Client: A tryptophan in a surface loop marks this site on the ricin B-type lectin domain of Serine protease 1 from Rarobacter faecitabidus.

The target sequence is: TSTDVTTSYVQGYQNNCIDVPNSDFTDGKQLQVWNCNGTNAQKVSFHPDGTLRINGKCLDARWAWTHNGTEVQLMNCNGHIAQKFTLNGAGDLVNVHANKCVDVKDWGGQGGKLQLWECSGGANQKWWRR

The starting minibinder is: LNLLKEFKKFAKKNIPEEYQEEYIKEFEEKLKEFKKDMSKKAKDLSEKEIEEFKENFLSMFKYSLLYLLKQKLAQ

Folding the sequences together gives this model.
């Protein structure tokens, strides 16, 4: 079908990849960074509707909240603007709803949790597809 | 903002009668989860911020429900 979209890593701080902890794709699972390992937990597709998907589910701002520290989680795709993200030319992964960047909490290494935070240009907010 | 009251009004107006009870139950379950998260945050929030958080939650749930119903009714 026309939904065949290429997956890639979304890699960032300390060369870690966006990851679904323990490959647990249940709704509400907060995302993390982890060493890039090629598992389905790290295969991210970018879709024309603005969603980023892992294993058929969407990256999501929890409760559609917009404050610094809002958890970035995996959730069934629901069409809400809280699930719309853009990766810009500066490497910022921006949540459209909150106008904030996907951020590795506390500049964490492996296991560091993903959140939304005011875009700072810091290395813990820079991402690229690989 | 009384979240359950507002959602029940929404459901009565926008959801086919046969689905209303099911989705109100789902909302009540998610509202429980939301209230837990809010109670952790409320200490640091102004009254205006608390209302904003409630509005975002309600909007997200309504949108998710309409999305699901659109899929069901398109069959």
């Amino acid at each position: 079908t026309s939904t065949d979209v290429t997956t890639s890593y979304v890699q960032g701080y300390q060369n870690n990849c966006i990851d679904v902890p323990n490959s647990d794709f249940t709704d509400g699972k907060q995302l993390q960074v982890w060493n890039c390992n090629g598992t389905n937990a790290q295969k991210v597709s970018f879709h024309p509707d603005g969603t980023l998907r892992i294993n058929g589910k969407c990256l999501d701002a929890r409760w559609a909240w917009t404050h610094n520290g809002t958890e970035v989680q995996l959730m069934n795709c629901n069409g809400h603007i809280a699930q719309k993200f853009t990766l810009n030319g500066a490497g910022d992964l921006v949540n459209v709803h909150a106008n904030k960047c996907v951020d590795v909490k506390d500049w964490g290494g492996q296991g560091g949790k993903l959140q939304l935070w005011e875009c700072s240009g810091g290395a813990n907010q820079k991402w690229w597809r690989r | 903002l009384n979240l359950l009251k507002e959602f029940k009004k929404f459901a009565k107006k926008n959801i086919p009668e046969e689905y209303q009870e099911e989705y109100i139950k789902e909302f009540e379950e998610k509202l429980k989860e939301f209230k837990k998260d809010m109670s952790k945050k409320a200490k640091d929030l102004s009254e205006k911020e608390i209302e904003e958080f409630k509005e975002n939650f309600l909007s997200m749930f309504k949108y998710s429900l309409l999305y699901l119903l659109k899929q069901k009714l398109a069959q």

How do they meet?

Consultant: That tryptophan, target W63, and nearby W65 lie against the binder's second and third helices. Helix 3 also reaches target N78 and H80. All structures and binding outcomes here are computed, and only experiments could confirm them.

Client: Binder F34, in helix 2, rests against both tryptophans. What does F34H do?

Consultant: Predicted affinity rises, making this the running best, the base for further substitutions. Histidine keeps both contacts and adds a hydrogen bond to target W65. It probably helps by offering a flat ring with a polar edge.

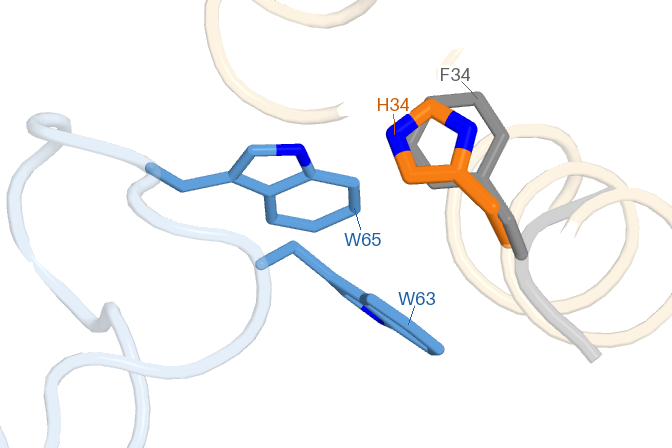
F34H beside target W63 and W65, with the old side chain gray, the new one orange and target residues blue. The close-ups each come from a single predicted structure, whose polar contacts are dashed; only those that persist from model to model count as bonds in the text.

Client: In helix 3, binder N56 touches target A64 and hydrogen-bonds to its backbone. What about N56Y?

Consultant: Predicted affinity falls sharply, so N56 stays. No reliable bound structure emerges, but a bulky ring plausibly cannot fit where the short amide meets the target backbone.

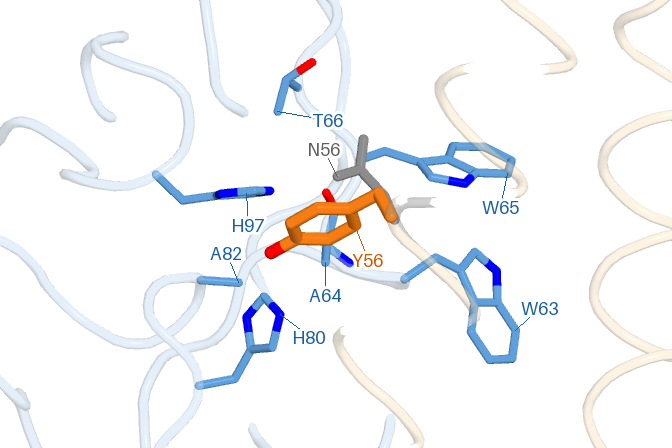
N56Y laid onto the earlier pose, near target A64, W65 and H97.

Client: Binder F53, also in helix 3, lies against target W65 and H67. How does F53Q fare?

Consultant: There is a large rise in predicted affinity, and this design becomes the running best. Glutamine retains both contacts and hydrogen-bonds to the backbone and side chain of target T66, likely satisfying polar groups that phenylalanine cannot. Elsewhere, binder L45 reaches target H67, while binder S59 loses its hydrogen bond to target H80.

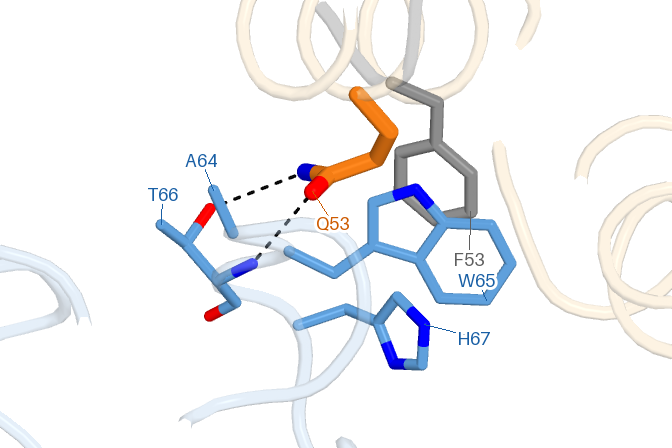
F53Q with target W65, T66 and H67.

Client: That leaves binder S59 just grazing target H80. And S59H?

Consultant: Predicted affinity holds steady, and serine stays. Histidine hydrogen-bonds to H80, but that may only repay the cost of displacing water.

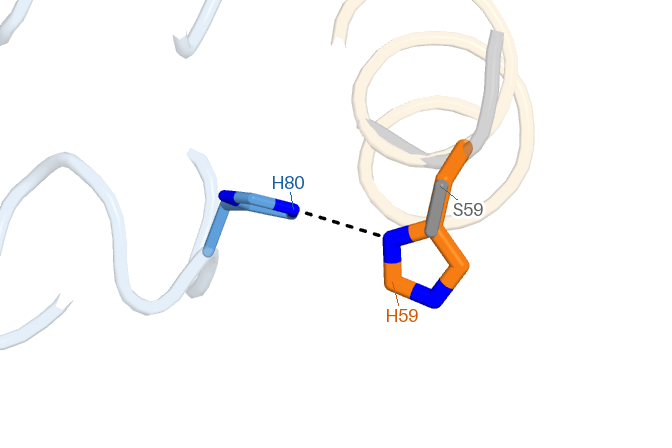
S59H beside target H80.

Client: Binder L45, in a loop, touches target H67, and binder M60, in helix 3, touches target W63, A64 and H80. What happens with L45I plus M60F?

Consultant: Predicted affinity falls, so neither is kept. Isoleucine still meets H67, while phenylalanine trades H80 for target M75. Binder S59 regains its H80 bond, and binder S64 leaves target N78. The rigid ring may fit less comfortably, but either substitution could be responsible.

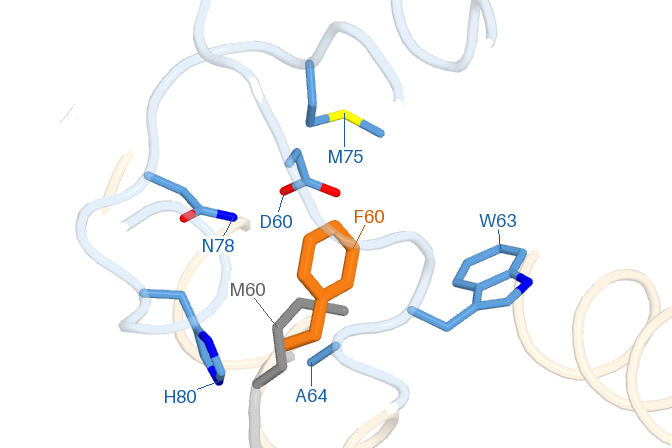
M60F among target W63, A64, M75 and H80.

Client: Binder K30, in helix 2, leans on target W63. What does K30E give?

Consultant: A steep fall in predicted affinity, so lysine stays. There is no trustworthy pose to inspect. One possibility is that another negative charge is unwelcome near the binder's acidic E33 and D37.

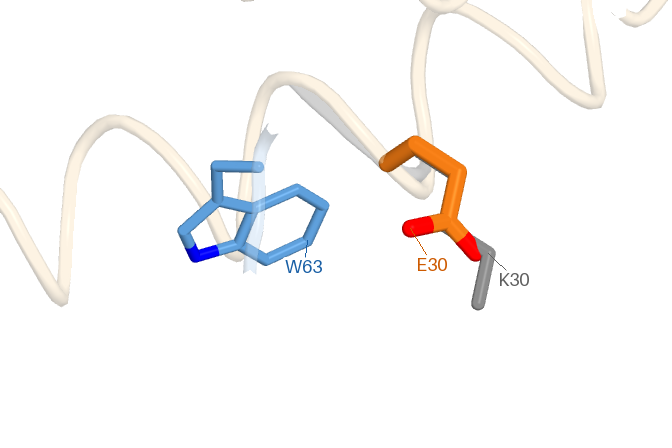
K30E laid onto the earlier pose, beside target W63.

Client: Further along that helix, binder D37 forms a salt bridge with target R62, hydrogen-bonds to W63 and touches both tryptophans. What about D37E?

Consultant: Predicted affinity is about the same, and D37 remains. Glutamate keeps the bridge and hydrogen bond but loses W65, while binder E33 also pairs with R62. Either acid seems able to serve here.

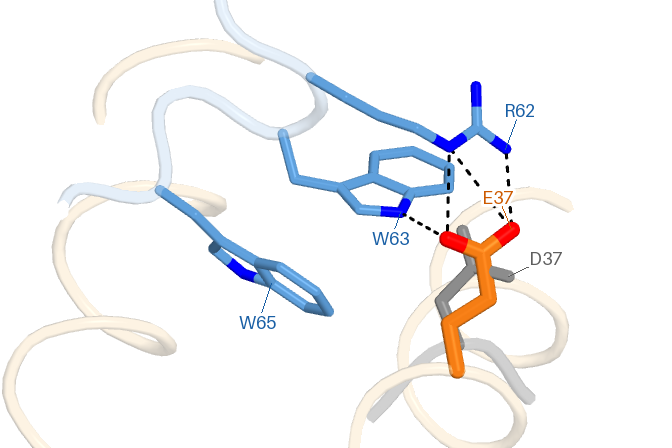
D37E with target R62, W63 and W65.

Client: Binder M38, in helix 2, touches target W65, and binder Y67, in helix 3, touches target N78 and G79. How do M38L and Y67N do together?

Consultant: They leave predicted affinity essentially unchanged and are not carried forward. Leucine still meets W65, and asparagine touches N78 and hydrogen-bonds to the target C77 backbone. Binder E33, Q53 and N56 gain polar contacts with target R62, W65 and H97 respectively, but binder M60 loses W63 and binder S64 loses N78. Gains and losses may cancel.

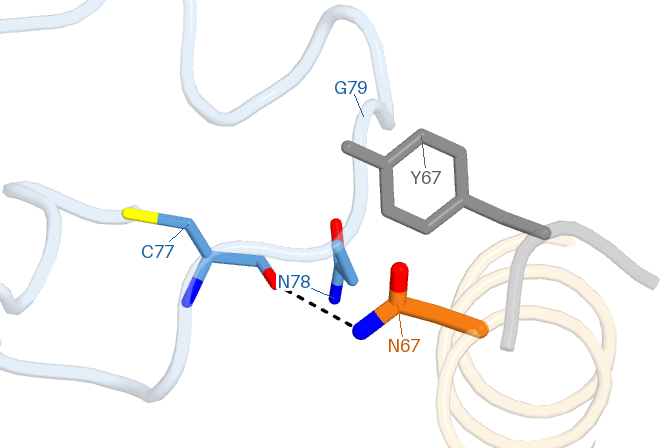
Y67N beside target C77, N78 and G79.

Client: Binder E33 lies against target W63, and binder M60 against target W63, A64 and H80. What about E33W with M60L?

Consultant: Predicted affinity falls a long way, and both are dropped. The binder cannot be placed with confidence. The large tryptophan might crowd W63, or branched leucine might fit poorly where methionine bends, but this design cannot separate the two.

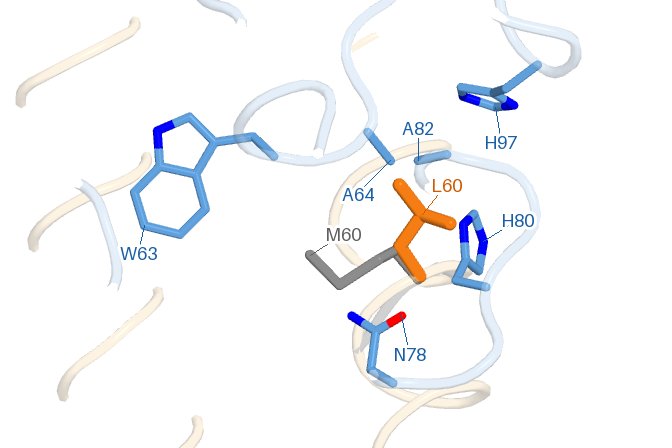
M60L laid onto the earlier pose, near target W63, A64 and H80.

Client: Binder Q53 touches target W65 and H67 and hydrogen-bonds to T66. What follows from Q53I?

Consultant: Predicted affinity falls sharply, so glutamine stays. Isoleucine retains only W65, and binder L45 loses H67. Both phenylalanine and isoleucine trail glutamine badly, suggesting that this position needs hydrogen bonding as well as packing.

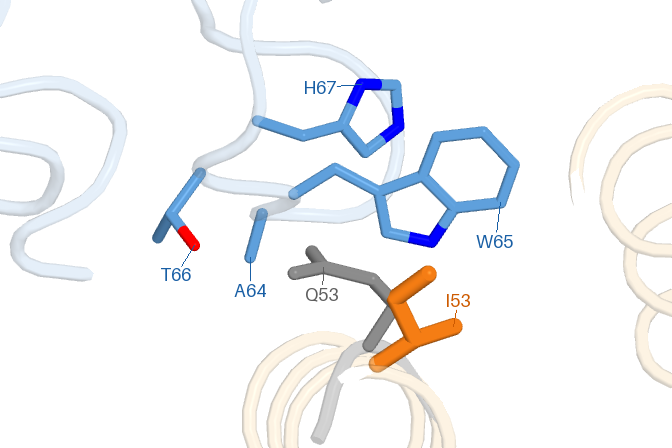
Q53I with target W65, T66 and H67.

Client: Binder Y63, in helix 3, covers target G79 and H80 and hydrogen-bonds to the G79 backbone. And Y63L?

Consultant: The fall in predicted affinity is large, and tyrosine is retained. Leucine touches only H80. It lacks both the reach and the hydroxyl to engage G79, which probably explains the loss.

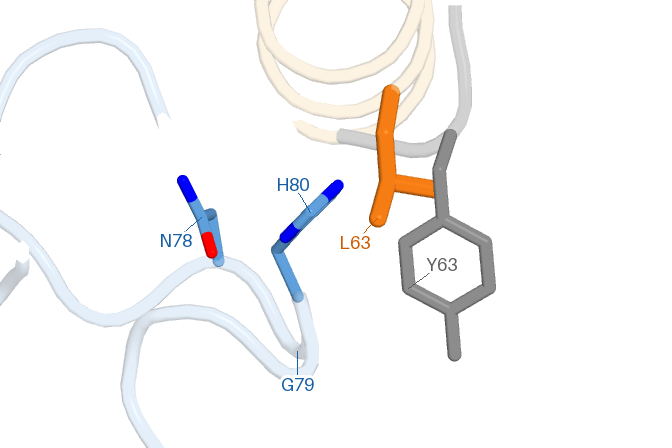
Y63L beside target N78, G79 and H80.

Client: Binder F61, in helix 3, has no steady target contact, while binder Y67 rests on target N78 and G79. What do F61I and Y67S do?

Consultant: Predicted affinity rises, and both enter the running best. Isoleucine reaches target W63, and serine touches N78 and hydrogen-bonds to the target C77 backbone. Binder Q53 and F57 gain backbone hydrogen bonds with target W65 and W63 respectively. Binder S59 bonds to H80 again, though binder S64 loses N78. The smaller side chains may let the helix settle better, but neither can be credited alone.

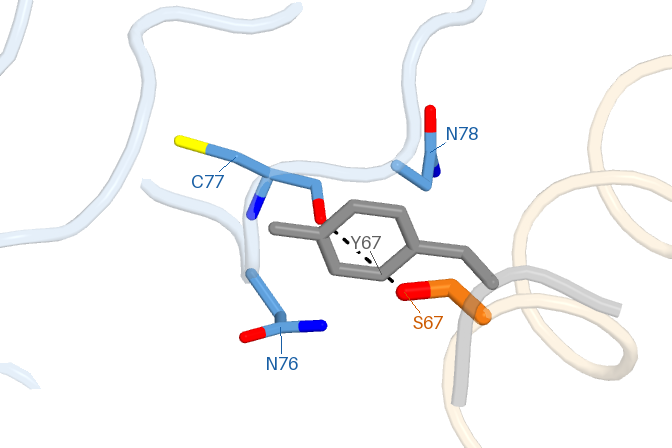
Y67S near target N76, C77 and N78, with the old binder laid onto the new pose.

Client: Binder M38 still lies against target W65. How does M38V compare?

Consultant: Predicted affinity falls, so methionine stays. Valine touches W65, as binder K41 now does, but binder Q53 loses its backbone hydrogen bond there. Short, beta-branched valine may support the ring less well, and it generally suits helices less than methionine.

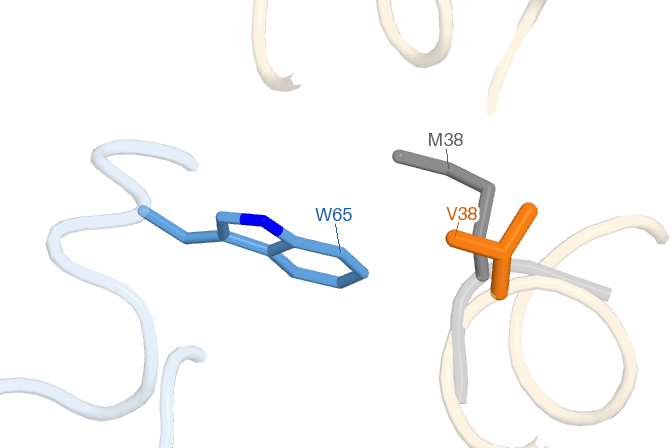
M38V beside target W65.

Client: Back at binder K30, against target W63, what does K30T do?

Consultant: Predicted affinity hardly moves, and K30 is kept. Threonine maintains the W63 contact, although binder I61 loses its own. A positive charge therefore seems unnecessary here, which fits the idea that glutamate's negative charge is the trouble.

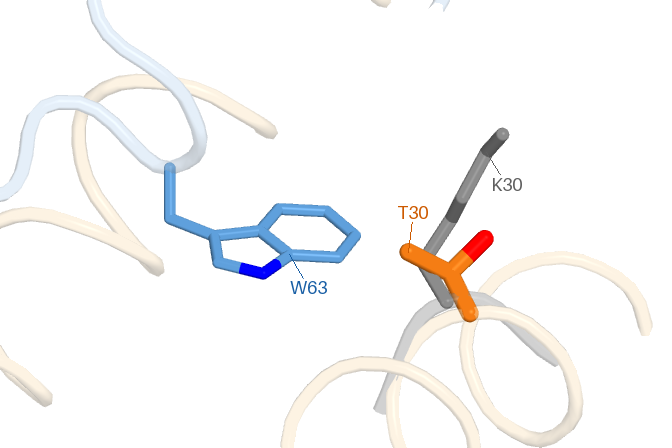
K30T beside target W63.

Client: Binder E33 now forms a salt bridge with target R62 as well as touching W63. What about E33P?

Consultant: There is no real change in predicted affinity, so E33 remains. Proline keeps W63 and gives up the bridge, suggesting that this charge pair contributes little. Proline often disrupts helices, and the contacts do not explain its tolerance here.

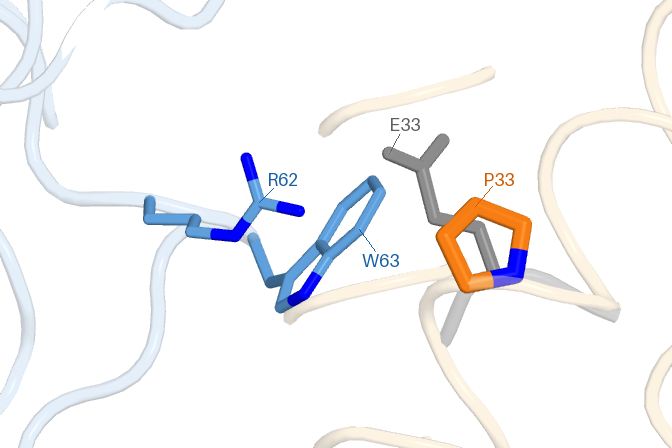
E33P with target R62 and W63.

Client: Binder M60 sits against target W63, A64 and H80. What happens with M60Y?

Consultant: Predicted affinity stays level, and methionine is retained. Tyrosine keeps those contacts, adds target D60 and A82, and hydrogen-bonds to target D60 and N78. Binder K41 leaves target H67 and pairs with target E71, but approaches the like-charged R62. Binder D37 loses its packing against W63, and binder Q53 its backbone bond to W65. These shifts may offset the local gains.

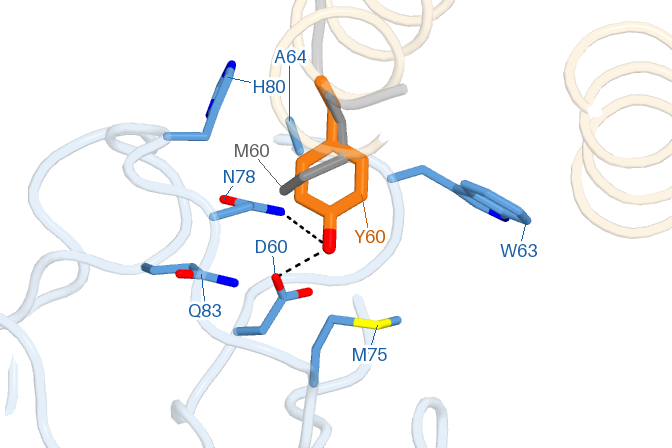
M60Y among target D60, W63, A64, N78 and H80.

Client: Binder L68, late in helix 3, only brushes target N76. And L68T?

Consultant: Predicted affinity is much the same, so leucine stays. Threonine makes no lasting target contact, as might be expected at the rim of the site.

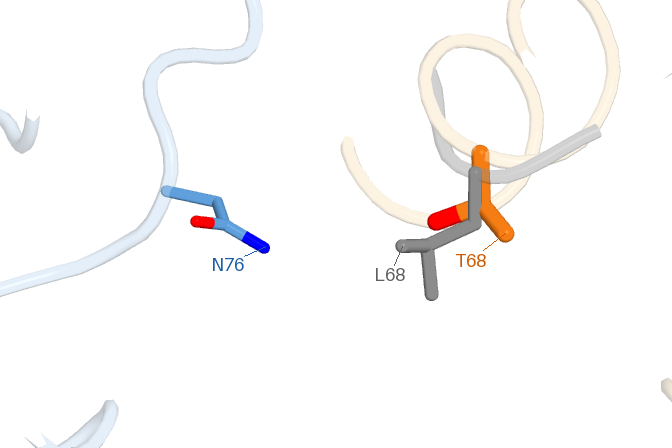
L68T near target N76.

Client: Binder S59 hydrogen-bonds to target H80, and binder Q71, near the end of helix 3, skims target N76. What about S59D with Q71E?

Consultant: The pair makes little difference to predicted affinity and is not kept. Aspartate preserves the H80 bond, while glutamate has no steady partner. Binder position 59 appears to accept several polar side chains.

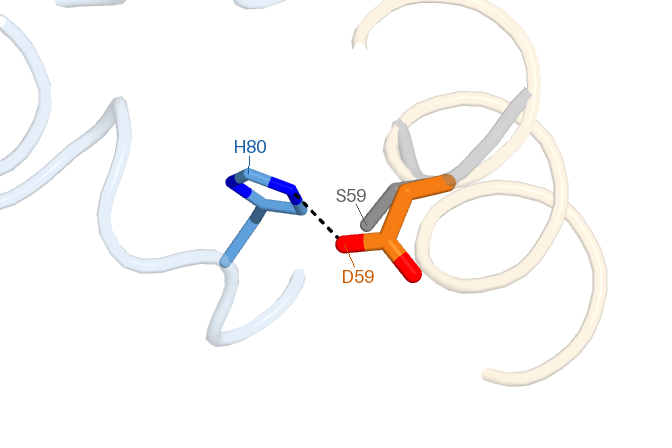
S59D beside target H80.

Client: With binder M38 on target W65, and binder M60 on target W63, A64 and H80, what does combining M38L and M60Y give?

Consultant: Comparable predicted affinity, so the running best stands. Leucine keeps W65, and tyrosine again adds packing and hydrogen-bonds to target D60 and N78. Binder I61 loses target W63, however, and binder Y63 loses a contact with target N78. The larger ring seems to redistribute contacts without a net benefit.

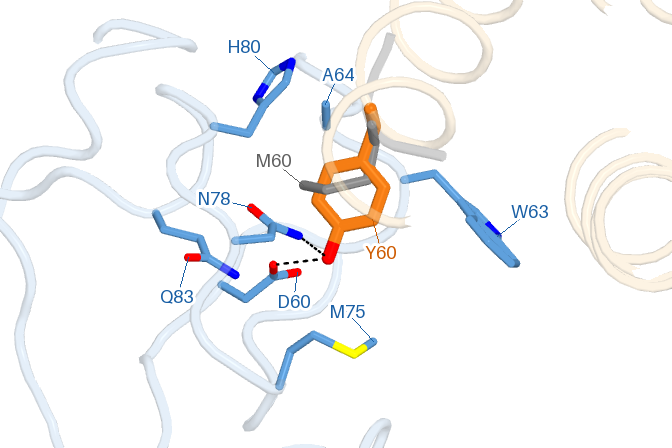
M60Y, from the paired design, among target D60, W63, N78 and H80.

Client: Which design is best overall?

Consultant: The one carrying F34H, F53Q, F61I and Y67S. Its predicted affinity is far above that of the start, and its interface is modelled with confidence.

Its sequence is: LNLLKEFKKFAKKNIPEEYQEEYIKEFEEKLKEHKKDMSKKAKDLSEKEIEEQKENFLSMIKYSLLSLLKQKLAQ

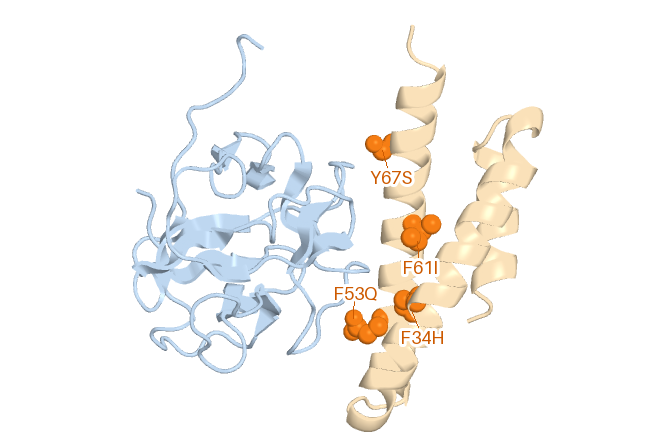
The whole final complex, with the target pale blue, the binder pale orange and side chains that differ from the start as orange spheres.

Client: What does this target want from a binder?

Consultant: The predictions favor packing around target W63 and W65, combined with hydrogen bonds to the surrounding loops. On binder helix 2, that means histidine at 34, an acid at 37 facing target R62, and methionine or leucine at 38. On helix 3, they favor glutamine at 53 for target T66, asparagine at 56 for the target A64 backbone, and tyrosine at 63 for target G79 and H80. Binder I61 and S67 are favored as a pair, and position 60 accepts methionine or tyrosine. Binder positions 59, 68 and 71 seem permissive.

The predictions argue against glutamate at binder position 30, valine at 38, hydrophobic replacements at 53, a bulky ring at 56 and leucine at 63. L45I with M60F and E33W with M60L are disfavored as pairs. Above all, they favor side chains whose length and polar groups match the target's loops without disturbing neighboring contacts.